Student: The site on this bacterial PadR N-terminal domain-containing transcription regulator mixes charged side chains with oily ones. How does a nanobody accommodate both?

The target is: MDKRIRRFYMPMTETSFYILFTLRNEMHGYSIMKYVNDLTEGEISLGAGTVYTSLSKMEKDGLIVLAKTESNRKFYKITDLGLEILEIEIKRIERLYKNTRG

The starting nanobody is: QVQLVETGGGLVQPGGSLRLSCTASGFTLGLYSMNWVRQAPGKGLEWLSGIDQGDGSTSYADSVKGRFTISRDNAKNTLYLQMNSLQPDDTAVYFCARLSAQYPPGSIGGMNYWGQGTQVTVSS

Predicted structure:
């Protein structure tokens, strides 16, 4: 595992987690914002700037790819590396929960 | 180590049913695109069914649509294939496989982890 990936994504922010999680489906920026807001019942409301910055960073780091461009909208999708990192974070959260509940 | 183990094969009469299981270890099955593929004697690989990594959408080859049902149990980390109305030409070794996220459903060439398979024989 690349040391940059370990540094920035193990662990990752809750915002980054939900963006990466939603991109198991092919989505563009606005649909990501709506999906995360709906999923978290408004607890997390992402701004366009935050989404753009996260998408750019995750694409550069290889967690997501540009899947297509339609009507000047960029659609992204998670990679195998992104799924692996998502799985690692899920297991970390499960361990944390289990350790606090016995 | 990623490992897939198929079970539930056997001998069945025409018109009968079987349920195949594929237990995953070394990864969380529910996060990945999972597929069933078979190989009849002397034939190539035939994709049968898949569950996608995203919303869990299922898909089926025309040859099995309506007869086979793919499902999963994330608590048991297990994939299933319910096979009904089996006929002699369903005789094959059945494999479960994990598809790389970059490939569309049913892309056998993109399946990078395979089980060892389980034999299904449909014979009177």
């Amino acid at each position: 595992m690349d040391k940059r990936i370990r540094r920035f994504y193990m662990p990752m922010t809750e915002t980054s987690f939900y963006i990466l999680f939603t991109l198991r489906n092919e989505m563009h920026g606005y649909s990501i914002m709506k999906y995360v807001n709906d999923l978290t019942e408004g607890e997390i409301s992402l701004g366009a700037g935050t989404v753009y910055t996260s998408l750019s960073k995750m694409e550069k780091d290889g967690l997501i790819v540009l899947a297509k461009t339609e009507s000047n909208r960029k659609f992204y999708k998670i990679t195998d590396l992104g799924l692996e990192i998502l799985e690692i974070e899920i297991k970390r959260i499960e361990r944390l929960y289990k350790n606090t509940r016995g | 180590q990623v490992q897939l183990v198929e079970t539930g094969g056997g001998l069945v009469q025409p018109g009968g049913s079987l349920r195949l299981s594929c237990t995953a270890s070394g990864f969380t099955l529910g996060l990945y695109s999972m597929n069933w593929v078979r190989q009849a004697p002397g034939k190539g690989l035939e994709w049968l069914s898949g569950i996608d990594q995203g919303d869990g959408s299922t898909s089926y080859a025309d040859s099995v649509k309506g007869r086979f049902t793919i499902s999963r149990d994330n608590a048991k980390n297990t994939l299933y294939l319910q096979m009904n109305s089996l006929q002699p030409d369903d005789t094959a070794v059945y494999f479960c496989a994990r598809l790389s996220a970059q490939y569309p459903p049913g892309s056998i060439g993109g399946m990078n982890y395979w089980g060892q398979g389980t034999q299904v024989t449909v014979s009177s």

Tutor: Burying oily surface is favorable, but stripping water from a charge is costly without a polar partner. All structures and binding outcomes here are computed rather than measured. Each candidate is made from, and compared with, the running best. Numbering is sequential along each chain, with no antibody scheme.

Student: Judge the Y32F candidate: does binding drop?

Tutor: Yes, predicted binding drops sharply. Binder Tyr32, in CDR1, rests against target Leu83 and hydrogen-bonds to target Glu87. Phenylalanine lacks the hydroxyl, and no reliable complex emerges, suggesting that this bond matters.

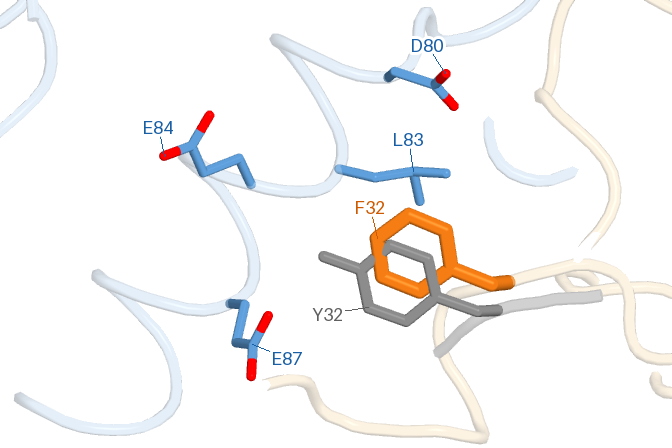
Y32F, with the old side chain gray, the new one orange, and target residues including Leu83 and Glu87 blue. Here and below, any dashes link polar atoms that lie close in one sampled model; a bond that most other predictions lack is treated as absent in the text.

Student: What is the expected affinity change for D55E with Q102L?

Tutor: A large decrease. The binder's Asp55 backbone, in CDR2, bonds to target Asn25, and its Gln102, in CDR3, lies against target Thr79. The candidate cannot be placed with confidence, and neither change can be blamed alone.

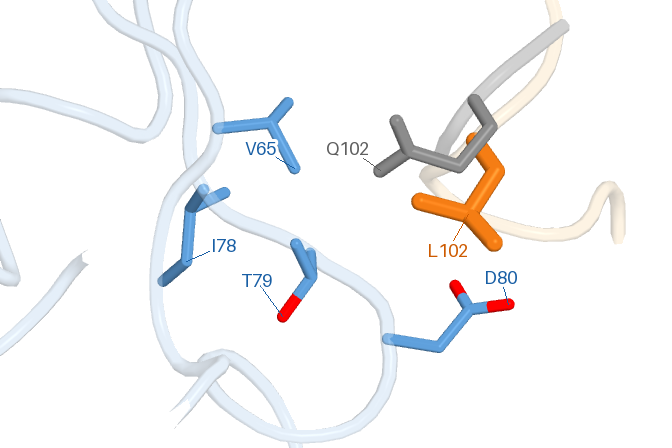
Q102L, overlaid on the earlier pose, near target Thr79 and Asp80.

Student: Does Y32V with A101I improve recognition?

Tutor: No, modelled recognition worsens greatly, leaving no dependable pose. Valine cannot make tyrosine's bond to target Glu87. Isoleucine may also crowd the spot where binder Ala101 meets target Thr79 and bonds through its backbone to target Asp80.

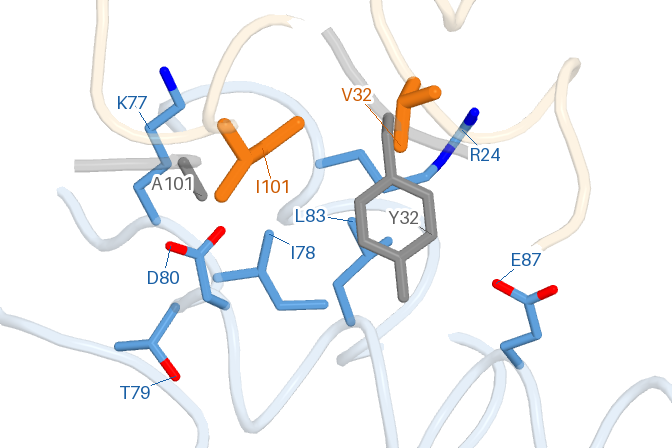
A101I and Y32V, with target Thr79, Asp80, Leu83 and Glu87.

Student: Does the candidate with L31R and S100G hold on more tightly?

Tutor: Seemingly not; its predicted grip loosens drastically, and its placement is uncertain. Binder Leu31 touches target Glu87 and Ile90, while binder Ser100 hydrogen-bonds to target Asp80. Putting a charge beside isoleucine or removing serine's hydroxyl could each hurt.

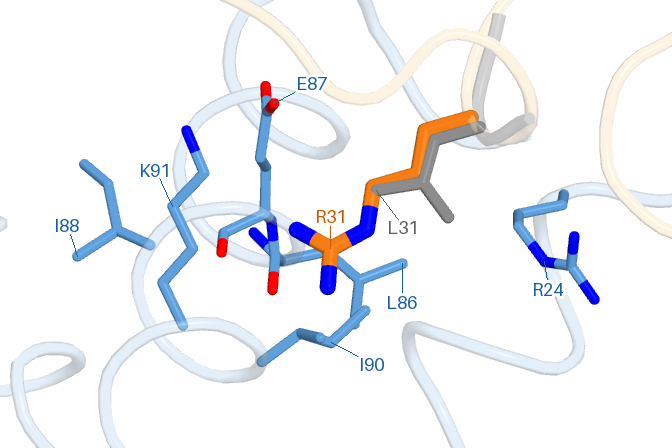
L31R, overlaid on the earlier pose, near target Glu87 and Ile90.

Student: Tell me whether Q53E gains or loses affinity.

Tutor: It loses much of its predicted affinity. Binder Gln53, in CDR2, bonds to target Arg24 through its backbone, which glutamate shares, yet no convincing complex forms. The contacts do not explain this.

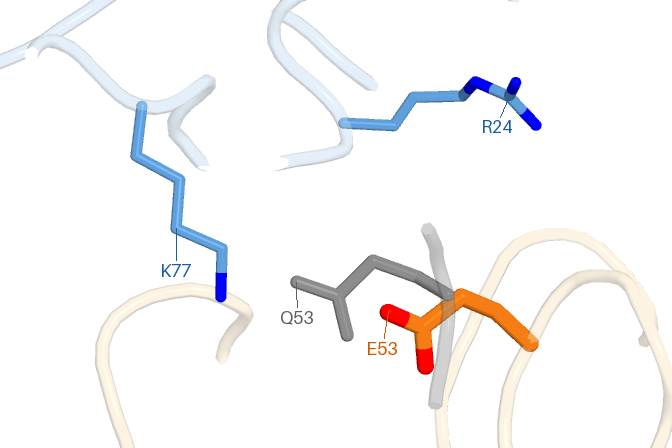
Q53E beside target Arg24 and Lys77.

Student: Judge L31W with Q102N: does binding drop?

Tutor: No, predicted binding climbs, and this becomes the running best. Binder Trp31 keeps leucine's partners and also reaches target Phe21, Arg24 and Leu86, plausibly because its broad ring covers more oily surface. Binder Asn102 trades target Thr79 for target Asp80, touching it and bonding to its backbone. Binder Thr28 stops packing against target Glu87. This candidate alone cannot apportion the credit.

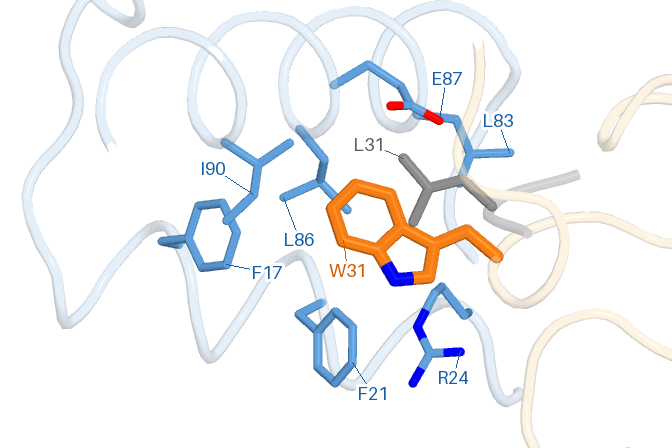
L31W among target Phe21, Arg24, Leu86, Glu87 and Ile90.

Student: What affinity change is expected for T58I?

Tutor: An increase, so Ile58 joins Trp31 and Asn102 in the running best. Neither threonine nor isoleucine at this CDR2 position steadily touches the target. Binder Gln53 gains a hydrogen bond to the target's Arg24 backbone, so the effect may be indirect, through loop shape.

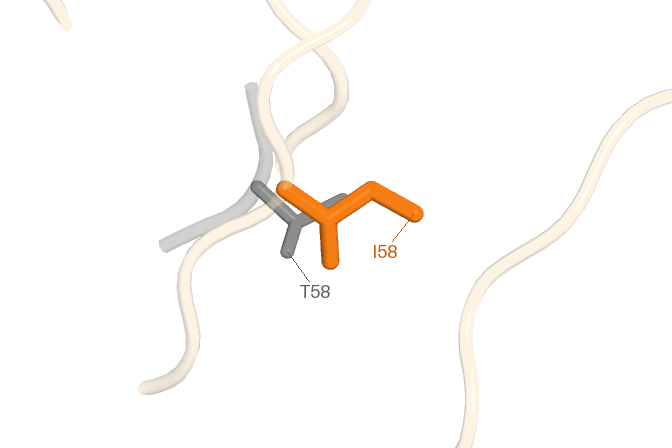
T58I, with no target residue close enough to draw.

Student: Does G54H with N112D confer better recognition?

Tutor: No, predicted recognition is far poorer, with no settled pose. Binder Gly54 only grazes target Arg24 and Asn25, as binder Asn112 does target Asp80. Histidine might strain the loop, or the new aspartate might repel that acid.

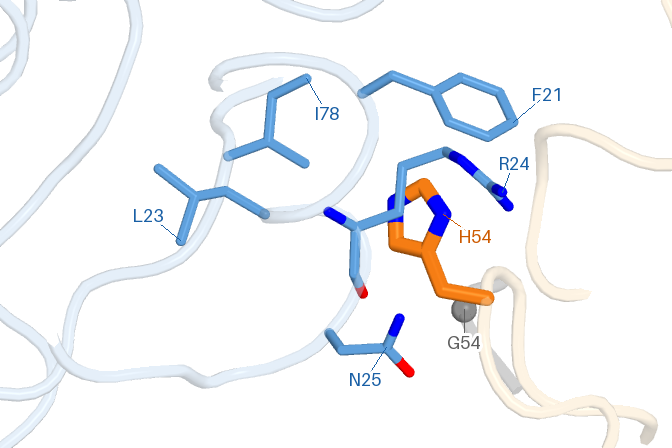
G54H, overlaid on the earlier pose, near target Arg24 and Asn25.

Student: Does the Q53L candidate hold on more tightly?

Tutor: Seemingly not; its computed grip stays similar, and the running best keeps Gln53. Leucine still leans on target Arg24 but loses the hydrogen bonds, and binder Ala101 stops packing against target Asp80. The bonds to the arginine appear dispensable here.

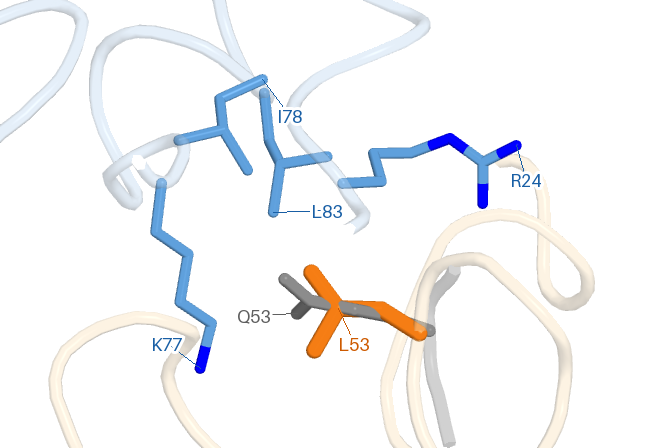
Q53L near target Arg24, Lys77 and Ile78.

Student: Does A101F gain or lose affinity?

Tutor: It loses heavily in the prediction. Binder Ala101 nestles against target Thr79 and Asp80, with its backbone bonded to the latter. Phenylalanine yields no trustworthy pose, probably because so close an approach leaves no room for a ring.

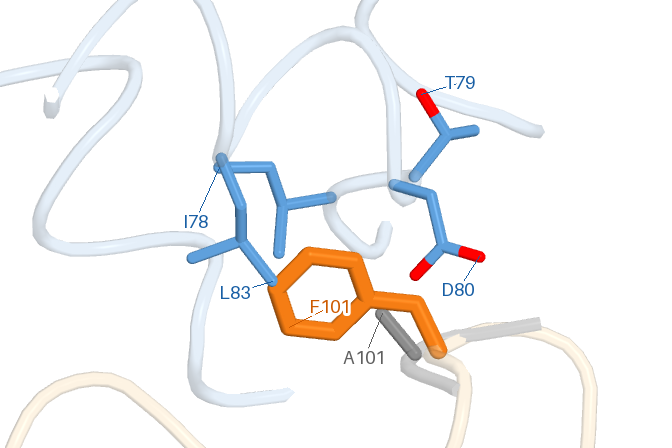
A101F, overlaid on the earlier pose, near target Thr79 and Asp80.

Student: Judge W31L with Q53N: does binding drop?

Tutor: Yes, modelled binding drops. Binder Leu31 misses target Phe21 and Leu86, and the shorter binder Asn53 only brushes target Arg24, Ile78 and Leu83. The binder's Thr28 regains packing with target Glu87 and its Gly54 backbone bonds to target Arg24, apparently without making up the loss.

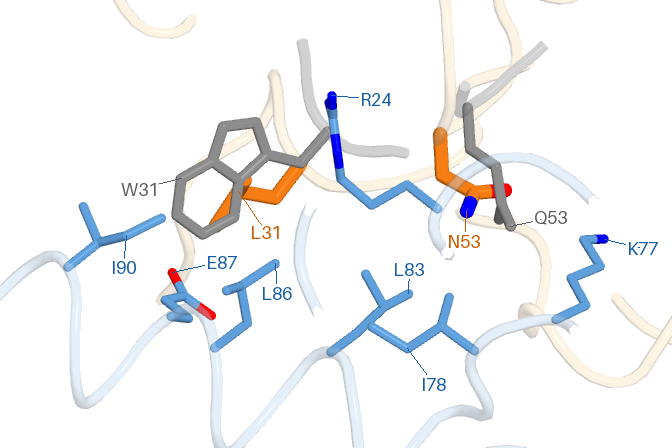
W31L and Q53N, with target Arg24, Leu86 and Ile90.

Student: What is the expected affinity change for W31L alone?

Tutor: A decrease. Leucine touches target Arg24, Glu87 and Ile90 but not Phe21 or Leu86, and binder Gln53 loses its bond to the target's Arg24 backbone. This isolates tryptophan's benefit, which likely comes from its reach.

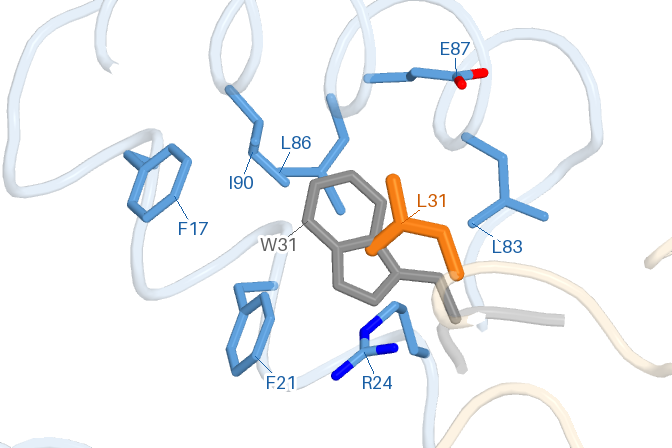
W31L among target Phe21, Leu86 and Ile90.

Student: Does G30F with N102D improve recognition?

Tutor: No, computed recognition worsens severely, and no clear arrangement emerges. Binder Gly30 scarcely meets target Arg24, and a ring may not fit there. Aspartate replaces the amide bonded to the target's Asp80 backbone, putting acid beside acid. Either could be responsible.

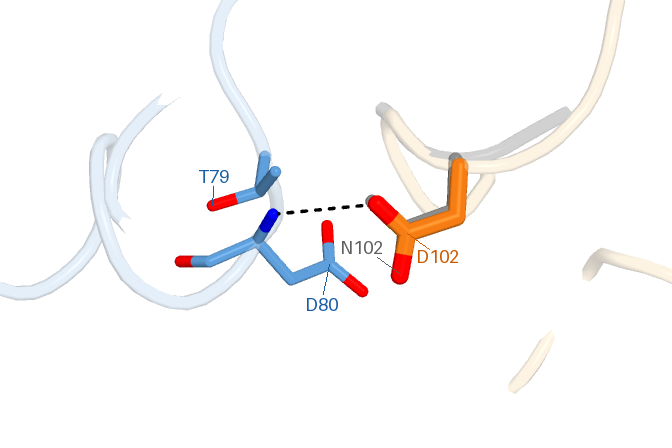
N102D beside target Thr79 and Asp80.

Student: Does the T28L candidate grip more tightly?

Tutor: Seemingly not; its predicted hold loosens. Binder Thr28, in CDR1, bonds to target Glu87 through both backbone and hydroxyl. Leucine keeps the backbone bond and adds packing, apparently a poor exchange beside a carboxylate.

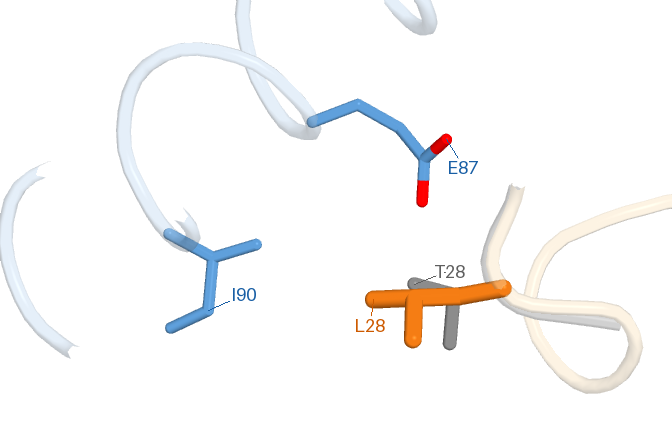
T28L beside target Glu87 and Ile90.

Student: Tell me whether T28K with S100N gains or loses affinity.

Tutor: It is predicted to lose a great deal, with no credible pose. The binder gives up hydroxyls that bond to target Glu87 and Asp80. Lysine's positive charge does not rescue it, though the two effects cannot be separated.

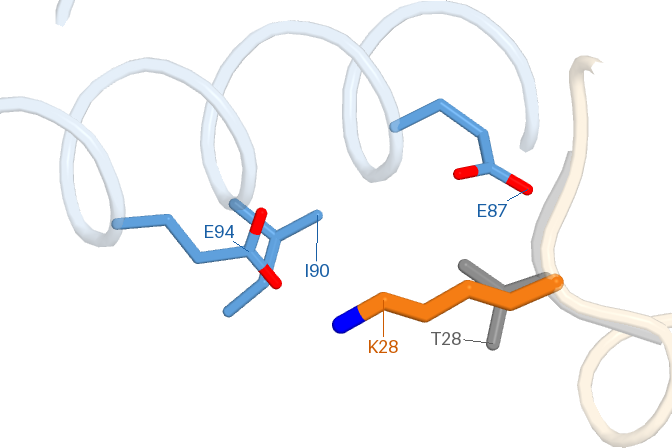
T28K, overlaid on the earlier pose, near target Glu87 and Glu94.

Student: Judge T28L with Q53R: does binding fall?

Tutor: Yes, predicted binding falls. Target Glu87 loses its bonds to the hydroxyls of binder Thr28 and Tyr32. Binder Arg53 still touches target Arg24 and bonds to its backbone, but brings positive charge near target Lys77. Since T28L hurts alone, arginine's share is unclear.

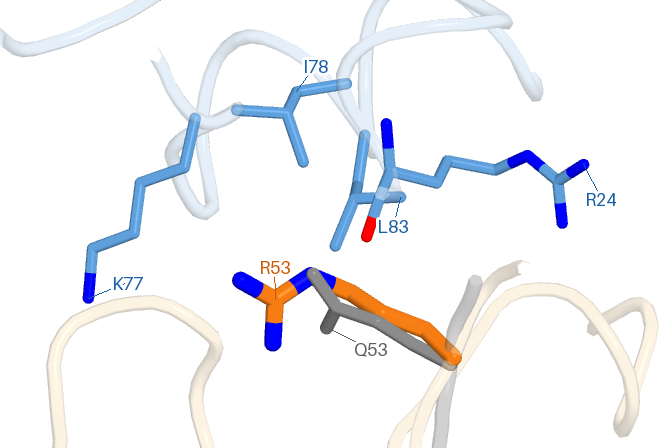
Q53R near target Arg24 and Lys77.

Student: What affinity change is expected for F27I?

Tutor: A decrease. Either residue at this CDR1 position only skims target Glu87, and the binder's Gly26 backbone even gains a bond to target Lys91. The contacts leave the loss unexplained.

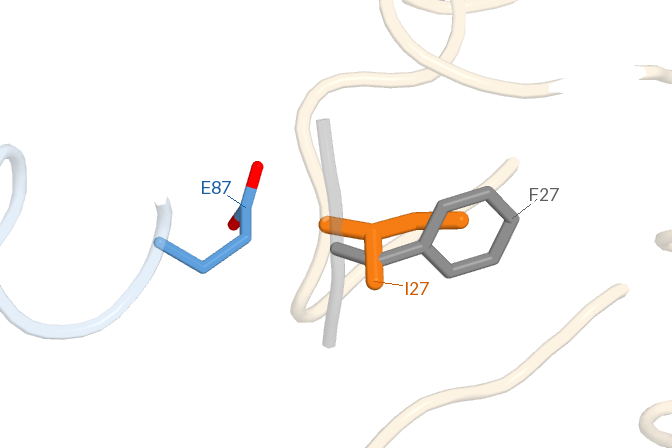
F27I near target Glu87.

Student: Does N102F confer improved recognition?

Tutor: No, predicted recognition becomes far worse, and the pose is unresolved. Phenylalanine cannot make binder Asn102's hydrogen bond to the target's Asp80 backbone, and its bulk may not fit.

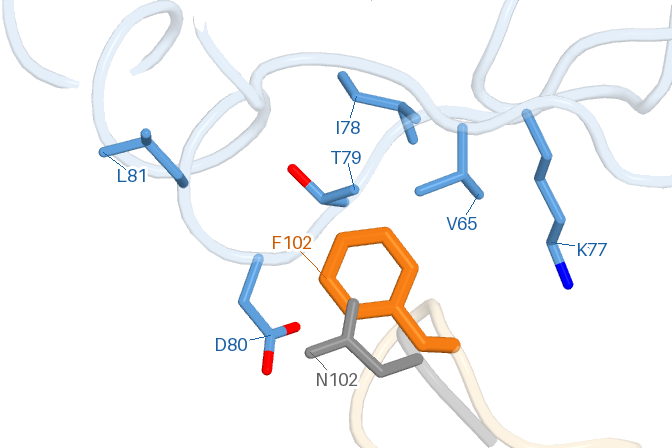
N102F, overlaid on the earlier pose, near target Thr79 and Asp80.

Student: Does the candidate with W31L and N102E hold on more tightly?

Tutor: Seemingly not; its modelled grip loosens greatly. Binder Leu31 again misses target Phe21 and Leu86, though binder Thr28 regains packing with target Glu87. Binder Glu102 touches target Thr79, forfeits asparagine's bond and sits near the like charge of target Asp80. W31L alone costs less, so repulsion probably adds to the loss.

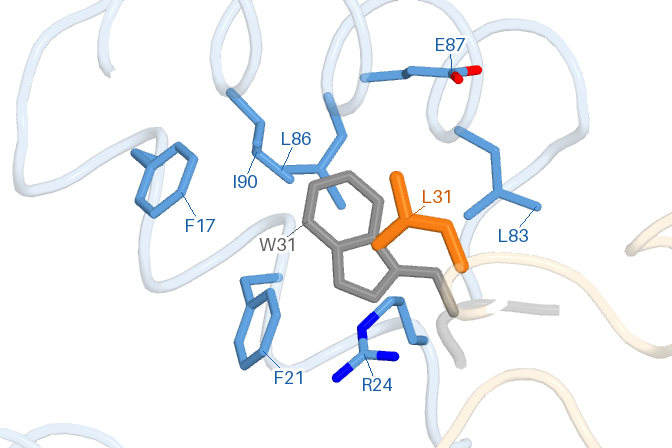
W31L with target Phe21, Leu86, Glu87 and Ile90.

Student: Which design is best overall?

Tutor: The one carrying L31W, T58I and Q102N. Its predicted binding is far better than the starting design's, with moderate confidence in the interface.

Its sequence is: QVQLVETGGGLVQPGGSLRLSCTASGFTLGWYSMNWVRQAPGKGLEWLSGIDQGDGSISYADSVKGRFTISRDNAKNTLYLQMNSLQPDDTAVYFCARLSANYPPGSIGGMNYWGQGTQVTVSS

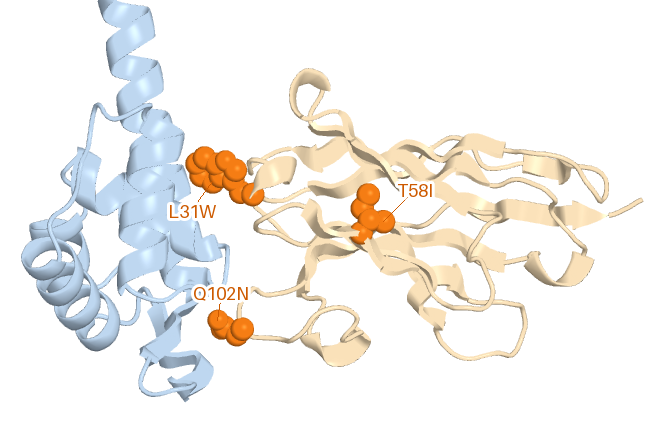
The final complex, with the target pale blue, the binder pale orange, and the L31W, T58I and Q102N side chains as orange spheres.

Student: So what does this target want from a binder?

Tutor: The predictions favor a broad aromatic, binder Trp31, over target Phe21, Leu86 and Ile90, and neutral hydrogen-bond donors around the acids. The hydroxyls of binder Thr28 and Tyr32 serve target Glu87, while binder Ser100, a small Ala101 and the short amide of Asn102 surround target Asp80. Binder position 53 accepts glutamine or leucine against target Arg24, and binder Phe27 and Ile58 are preferred despite little or no contact. The predictions argue against removing those hydroxyls, placing bulky rings at binder positions 101 or 102, and putting acids at 53 or 102.